# Design review: a nanobody against an FeS cluster biogenesis domain-containing protein

The nanobody covers a surface of this FeS cluster biogenesis domain-containing protein made of several strands, one side of a helix and an acidic loop. Leucines and a phenylalanine lie there among charged side chains, and the binder reaches them mainly through CDR3.

Target sequence: MKCKITRNAAKVLKRELDKEENKDKKLRVLVTHAHGDHAHYGLDLDTPKENDVIVTTDKEIDVILEAGQPFLDGVKIDYLYFPEEGFVITNPSQGNHGDH

Starting nanobody: QVQLVESGGGSVQAGGSLRLSCAASGSISSFKTLAWFRQAPGKGREGVAVIGKGTFYGDAVKGRFTISQDNAKNTLYLQMNSLKPEDTAMYYCAANRLPLPSLDIDDYPGYAYWGQGTQVTVSS

All structures and effects on binding come from computational prediction, and none has been measured. Numbering is sequential along each chain and follows no antibody scheme. Every change is in the binder, and each variant is compared with the reference, the best design up to that point.

## Leu98Phe

Note on Leu98Phe: predicted binding goes down. Binder Leu98 rests against target Leu13, Glu16, Leu43 and Leu45. The larger ring may fit poorly with the loop as it stands, but the variant cannot be placed reliably enough to tell.

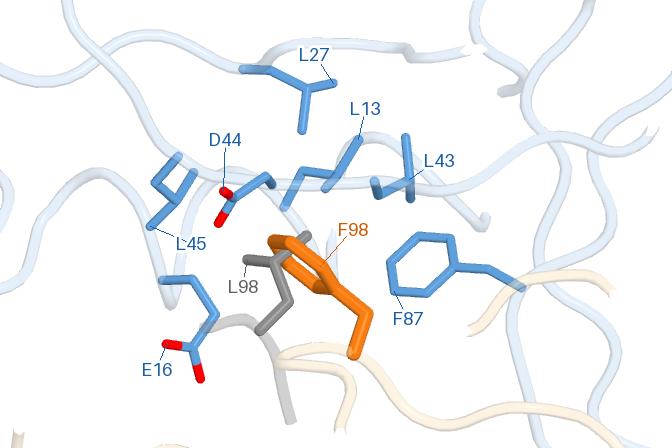
Leu98Phe, with the old side chain gray, the new one orange, and target residues including Leu13, Leu43 and Phe87 blue. Each close-up shows one of several predicted models, with close polar atoms joined by dashes; a bond that most other predictions lack is treated as absent in the text.

## Arg97Leu

The binder bearing Arg97Leu is predicted to underperform the reference. Arginine forms a salt bridge with target Asp44, although it also lies near the like-charged target Lys25. The variant's placement is uncertain, but losing the bridge plausibly outweighs any relief from repulsion.

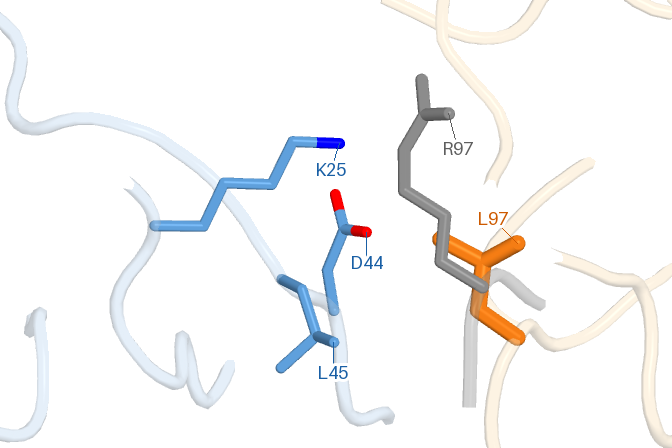
Arg97Leu beside target Lys25, Asp44 and Leu45.

## Tyr111Thr

Introducing Tyr111Thr is expected to lower binding to the target. The tyrosine only grazes target Thr32, Tyr41 and Gly42, and the variant yields no dependable complex. These contacts do not explain the loss.

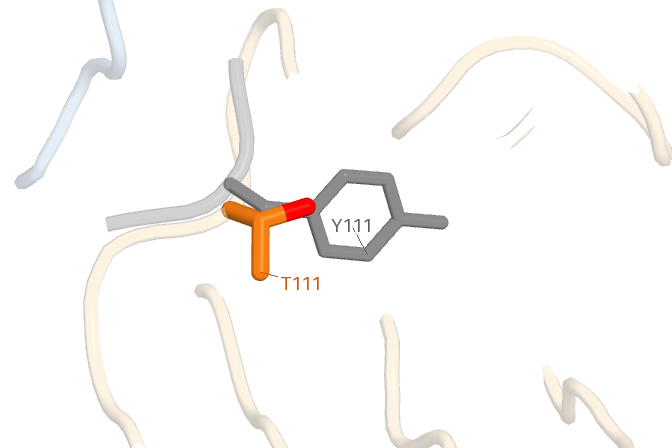
Tyr111Thr, with no target residue near enough to draw.

## Pro101Glu

With Pro101Glu, predicted binding goes down. Proline lies against target Gly86. Glutamate frees the backbone and could bring negative charge near the target's acidic loop. Either might hurt, though the new geometry is uncertain.

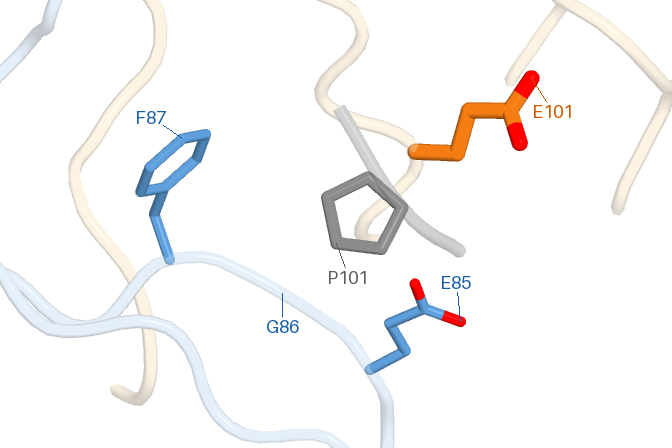
Pro101Glu laid onto the earlier design's pose, near target Glu85, Gly86 and Phe87.

## Pro99Leu

The binder bearing Pro99Leu is predicted to far outperform the reference. Proline merely brushes target Phe87, whereas leucine makes a backbone-to-backbone hydrogen bond with it and lies against target Glu85 and Gly86. The gain probably combines side-chain packing with a backbone NH, which proline lacks. Binder Phe56 and Leu103 also gain contact with the acidic loop. This variant becomes the reference.

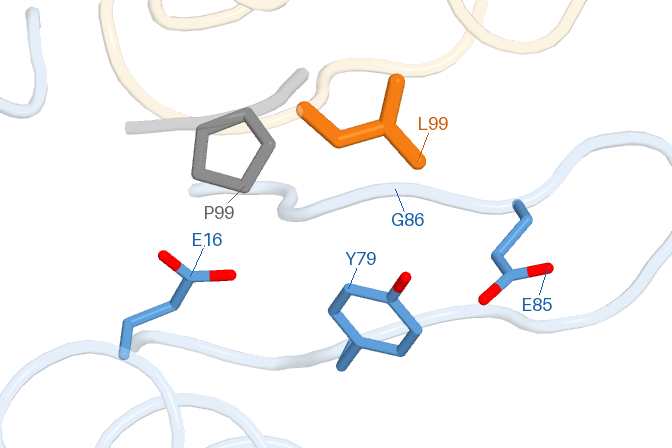
Pro99Leu among target Glu16, Tyr79, Glu85 and Gly86.

## Gly58Ala + Leu98Phe + Ala112Val

Introducing Gly58Ala + Leu98Phe + Ala112Val is expected to raise binding. Binder Phe98 keeps leucine's contacts with target Leu43, Leu45 and Phe87, and adds Leu13, Glu16, Leu27 and Asp44. Binder Val112 reaches beyond target Asp44 to Leu30 and Gly42. Position 58, in CDR2, makes no lasting contact before or after, and binder Gly110 loses its backbone hydrogen bond to target Leu43.

Fuller hydrophobic packing is a plausible cause, but no single change can take the credit. Since Leu98Phe alone did worse earlier, its effect may depend on Leu99 or the accompanying changes. All three carry forward into the new reference.

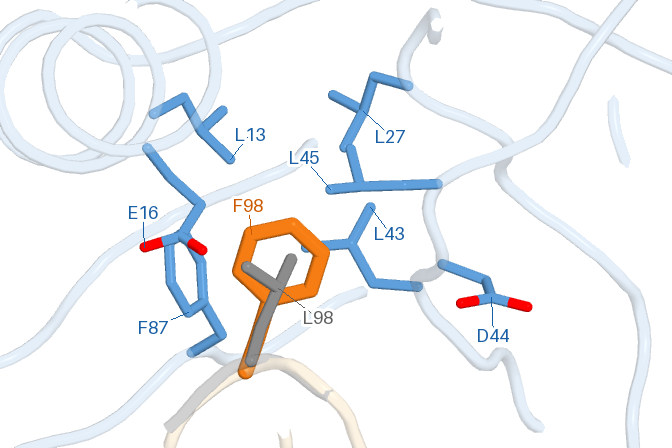
Leu98Phe among target Leu13, Glu16, Leu27, Leu43, Asp44, Leu45 and Phe87.

## Leu99Ser

Note on Leu99Ser: predicted binding falls sharply. Serine keeps the backbone hydrogen bond with target Phe87 but gives up the packing against target Glu85 and Gly86. This suggests that leucine's value goes well beyond replacing proline.

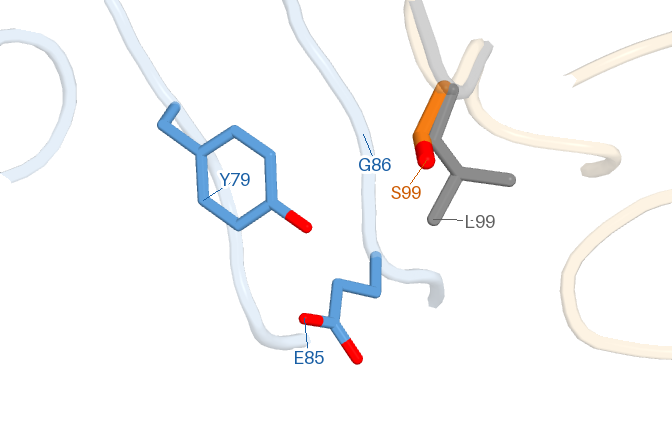
Leu99Ser beside target Tyr79, Glu85 and Gly86.

## Tyr113Arg

The binder bearing Tyr113Arg is predicted to perform much like the reference. Tyrosine's hydrogen bond and packing with target Asp44 give way to a salt bridge, while binder Arg97 moves its own bridge from Asp44 to target Glu16. The exchanges appear to cancel, and tyrosine stays.

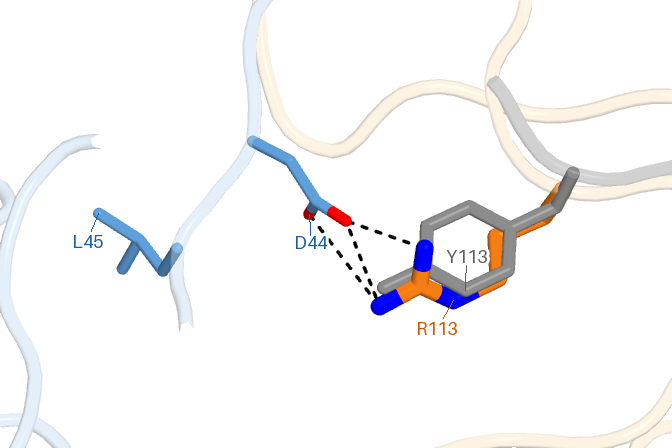
Tyr113Arg beside target Asp44 and Leu45.

## Leu99Ala + Val112Leu + Tyr113Lys

Introducing Leu99Ala + Val112Leu + Tyr113Lys is expected to lower binding greatly. Alanine shortens the side chain that meets target Glu85 and Gly86, while the other changes alter residues touching target Asp44. The loss echoes Leu99Ser, but no reliable complex emerges and the effects cannot be separated.

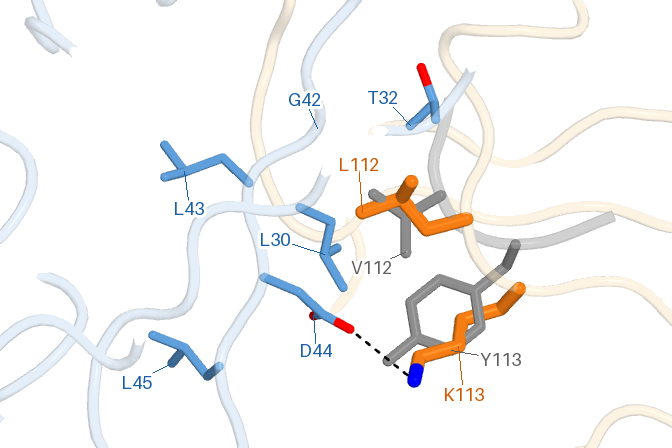
Val112Leu + Tyr113Lys near target Leu30, Gly42 and Asp44.

## Val112Asp

With Val112Asp, predicted binding drops steeply. Aspartate still touches target Leu30 and Gly42 and adds a hydrogen bond to the backbone of target Leu43, but it puts negative charge beside target Asp44. The binder shifts, losing hydrogen bonds to target Glu84 and Thr32. Repulsion is the likely cause.

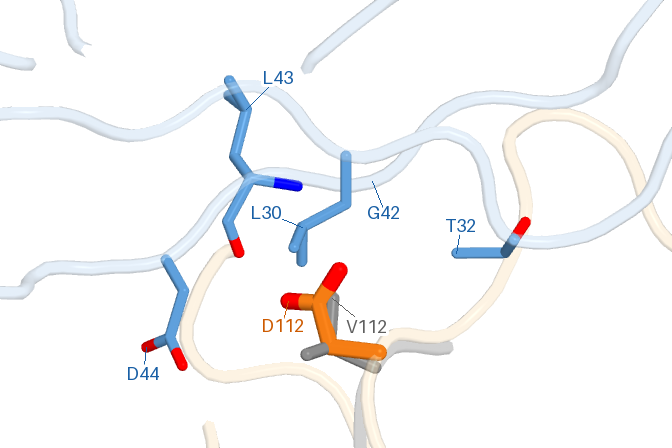
Val112Asp among target Leu30, Thr32, Gly42, Leu43 and Asp44.

## Pro101Ser + Leu103Asp + Val112Asp

The binder bearing Pro101Ser + Leu103Asp + Val112Asp is predicted to fall far short of the reference, and its placement is unreliable. In the reference, Pro101 meets target Gly86 and Leu103 meets target Glu84. Val112Asp is already costly alone, and another carboxylate near the acidic loop may add to the repulsion.

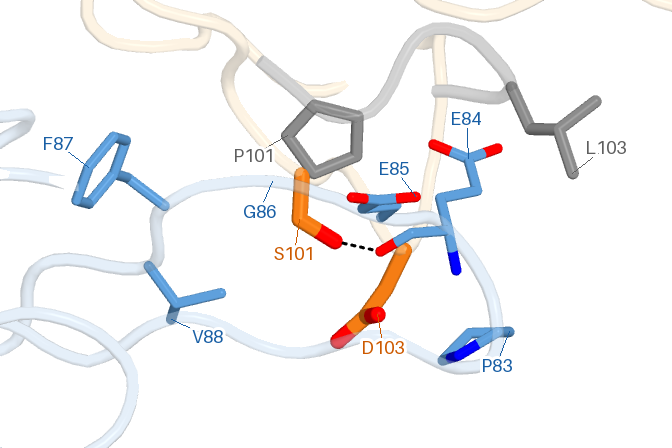
Pro101Ser + Leu103Asp along target Pro83 to Val88.

## Phe98Gly + Leu99Met + Tyr113Arg

Introducing Phe98Gly + Leu99Met + Tyr113Arg is expected to weaken binding severely, leaving no trustworthy bound structure. Glycine removes the ring that sits among the target's leucines and Phe87, making it the leading suspect. Tyr113Arg alone is about neutral, but methionine's effect is not isolated.

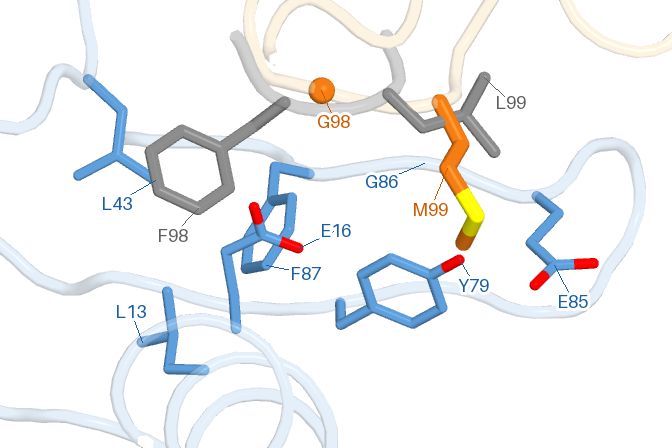
Phe98Gly + Leu99Met laid onto the earlier design's pose, near target Leu13, Leu43, Glu85 and Phe87.

## Leu99Ile

Note on Leu99Ile: predicted binding goes down. Isoleucine retains the contact with target Gly86 and the backbone bond to target Phe87, but no longer rests against target Glu85. Shape seems to matter here, since isoleucine is just as large but branches closer to the backbone.

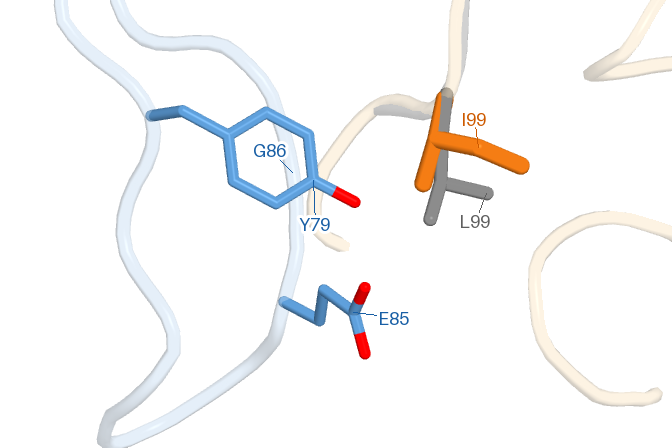
Leu99Ile beside target Tyr79, Glu85 and Gly86.

## Tyr113Glu

The binder bearing Tyr113Glu is predicted to underperform the reference by a wide margin. A like charge replaces the hydrogen bond and packing with target Asp44. Because arginine is tolerated here, repulsion is a likelier explanation than loss of the ring alone.

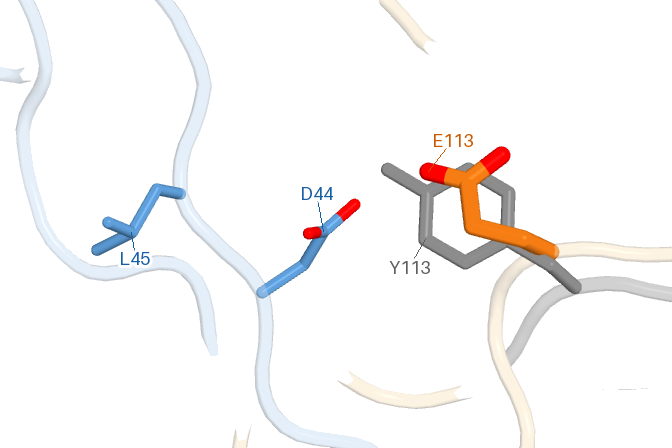
Tyr113Glu beside target Asp44 and Leu45.

## Leu100Pro

Introducing Leu100Pro is expected to lower binding. Both residues only skim target Glu85, Gly86 and Phe87. However, binder Pro101 moves from target Gly86 to Val88, and binder Ser102 loses its backbone hydrogen bond to target Glu84. Proline may therefore act indirectly, by reshaping CDR3.

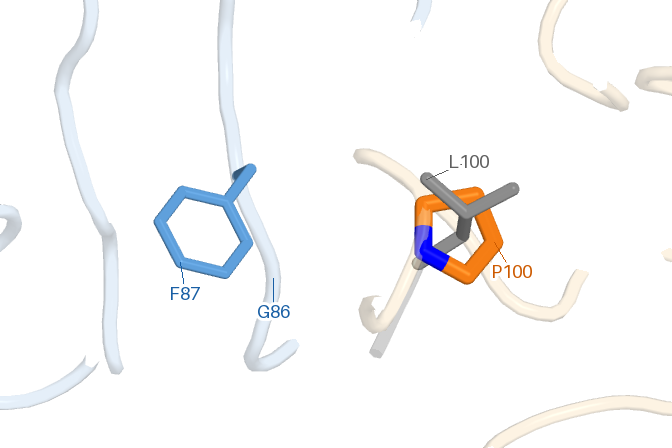
Leu100Pro beside target Gly86 and Phe87.

## Arg97Gln + Pro101Asn + Asp104Leu

With Arg97Gln + Pro101Asn + Asp104Leu, predicted binding falls heavily. Glutamine reduces the salt bridge with target Asp44 to a hydrogen bond. Asparagine adds hydrogen bonds to the target backbone at Glu84 and Phe87, but binder Ser102 and Leu103 lose theirs to Glu84. Position 104 has no lasting contact either way. The new bonds apparently fail to offset the losses, though no one change can be blamed.

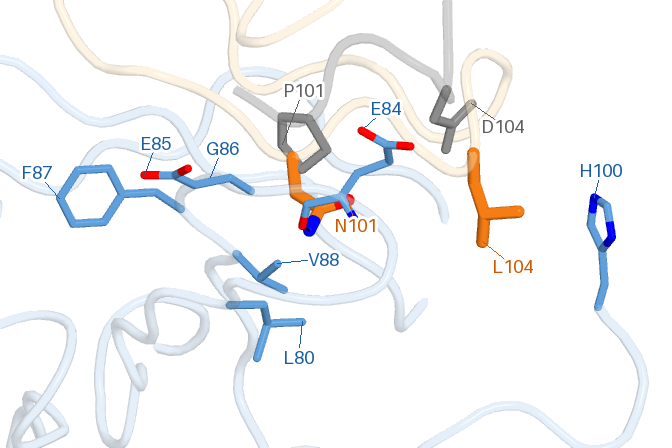
Pro101Asn + Asp104Leu near target Glu84, Gly86, Phe87 and Val88.

## Gly110Phe

The binder bearing Gly110Phe is predicted to do far worse than the reference. Glycine lightly touches target Tyr41 and Gly42, while phenylalanine finds no stable partner. Binder Ser102 and Leu103 also lose their bonds to target Glu84, so CDR3 may need glycine's small size or flexibility to hold its shape.

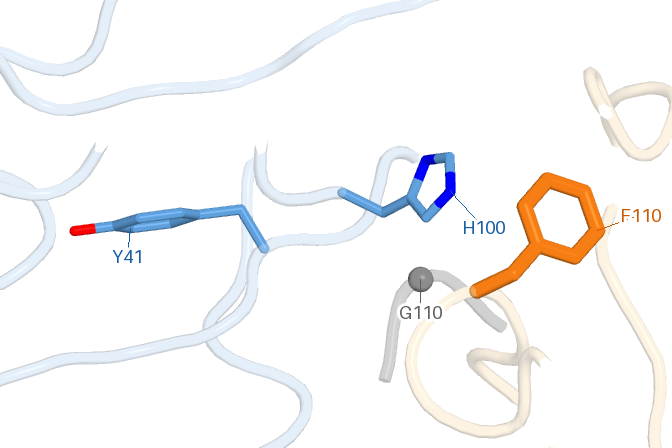
Gly110Phe with target Tyr41 and His100.

## Pro109Lys

Introducing Pro109Lys is expected to raise binding. Lysine keeps the backbone hydrogen bond to target Thr32 and the contact with target His40, then adds a hydrogen bond to His40 and packing against target His33. Binder Tyr108 also comes to rest on His33. The longer, polar side chain plausibly extends the interface across these histidines, and the change is kept.

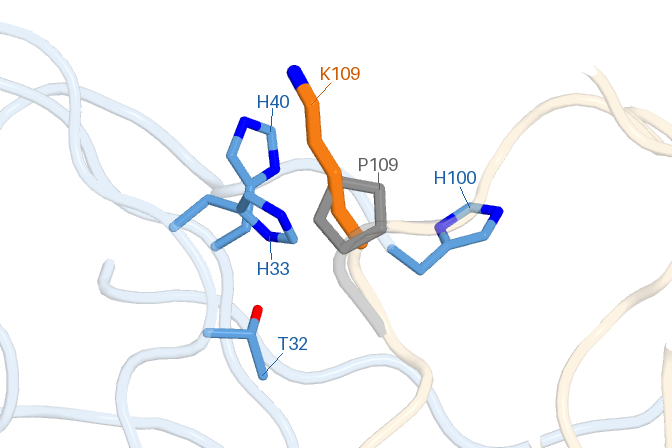
Pro109Lys among target Thr32, His33, His40 and His100.

## Gly58Ala + Leu98Phe + Pro99Leu + Pro109Lys + Ala112Val

The best design overall carries these five changes. It is predicted to bind far better than the starting nanobody, with a confidently modelled interface.

Final nanobody: QVQLVESGGGSVQAGGSLRLSCAASGSISSFKTLAWFRQAPGKGREGVAVIGKGTFYADAVKGRFTISQDNAKNTLYLQMNSLKPEDTAMYYCAANRFLLPSLDIDDYKGYVYWGQGTQVTVSS

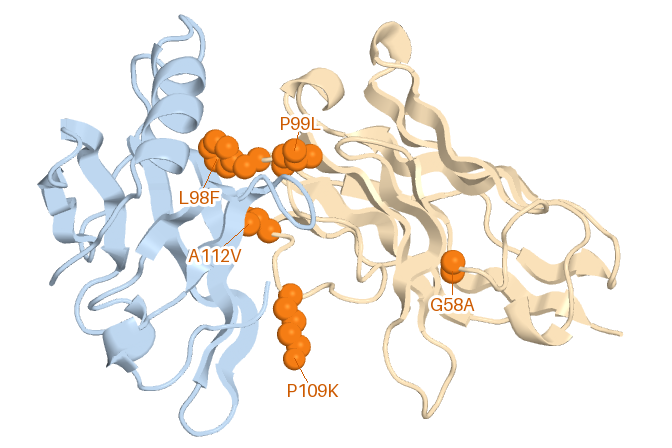
The whole final complex, with the target pale blue, the binder pale orange and side chains that differ from the start as orange spheres.

## What this target wants from a binder

The predictions favor a hydrophobic core in CDR3. Binder Leu99 has the clearest support: it pairs its backbone with target Phe87 and covers target Glu85 and Gly86 better than proline, serine or isoleucine. Alongside it, binder Phe98 fills the leucine-rich pocket and Val112 covers target Leu30 and Gly42, although their gain is seen only together and with Gly58Ala.

Around that core, the predictions favor positive or hydrogen-bonding partners for target Asp44, namely arginine at binder position 97 and tyrosine or arginine at 113. Lysine at 109 suits target His33 and His40. Binder Leu100, Pro101, Gly110 and Tyr111 are best retained despite their modest contacts, as are the backbone bonds from binder Ser102 and Leu103 to target Glu84.

The predictions argue against proline at binder positions 99 and 100, a bulky ring at 110, and negative charge facing the target's acids, most clearly at 112 and 113.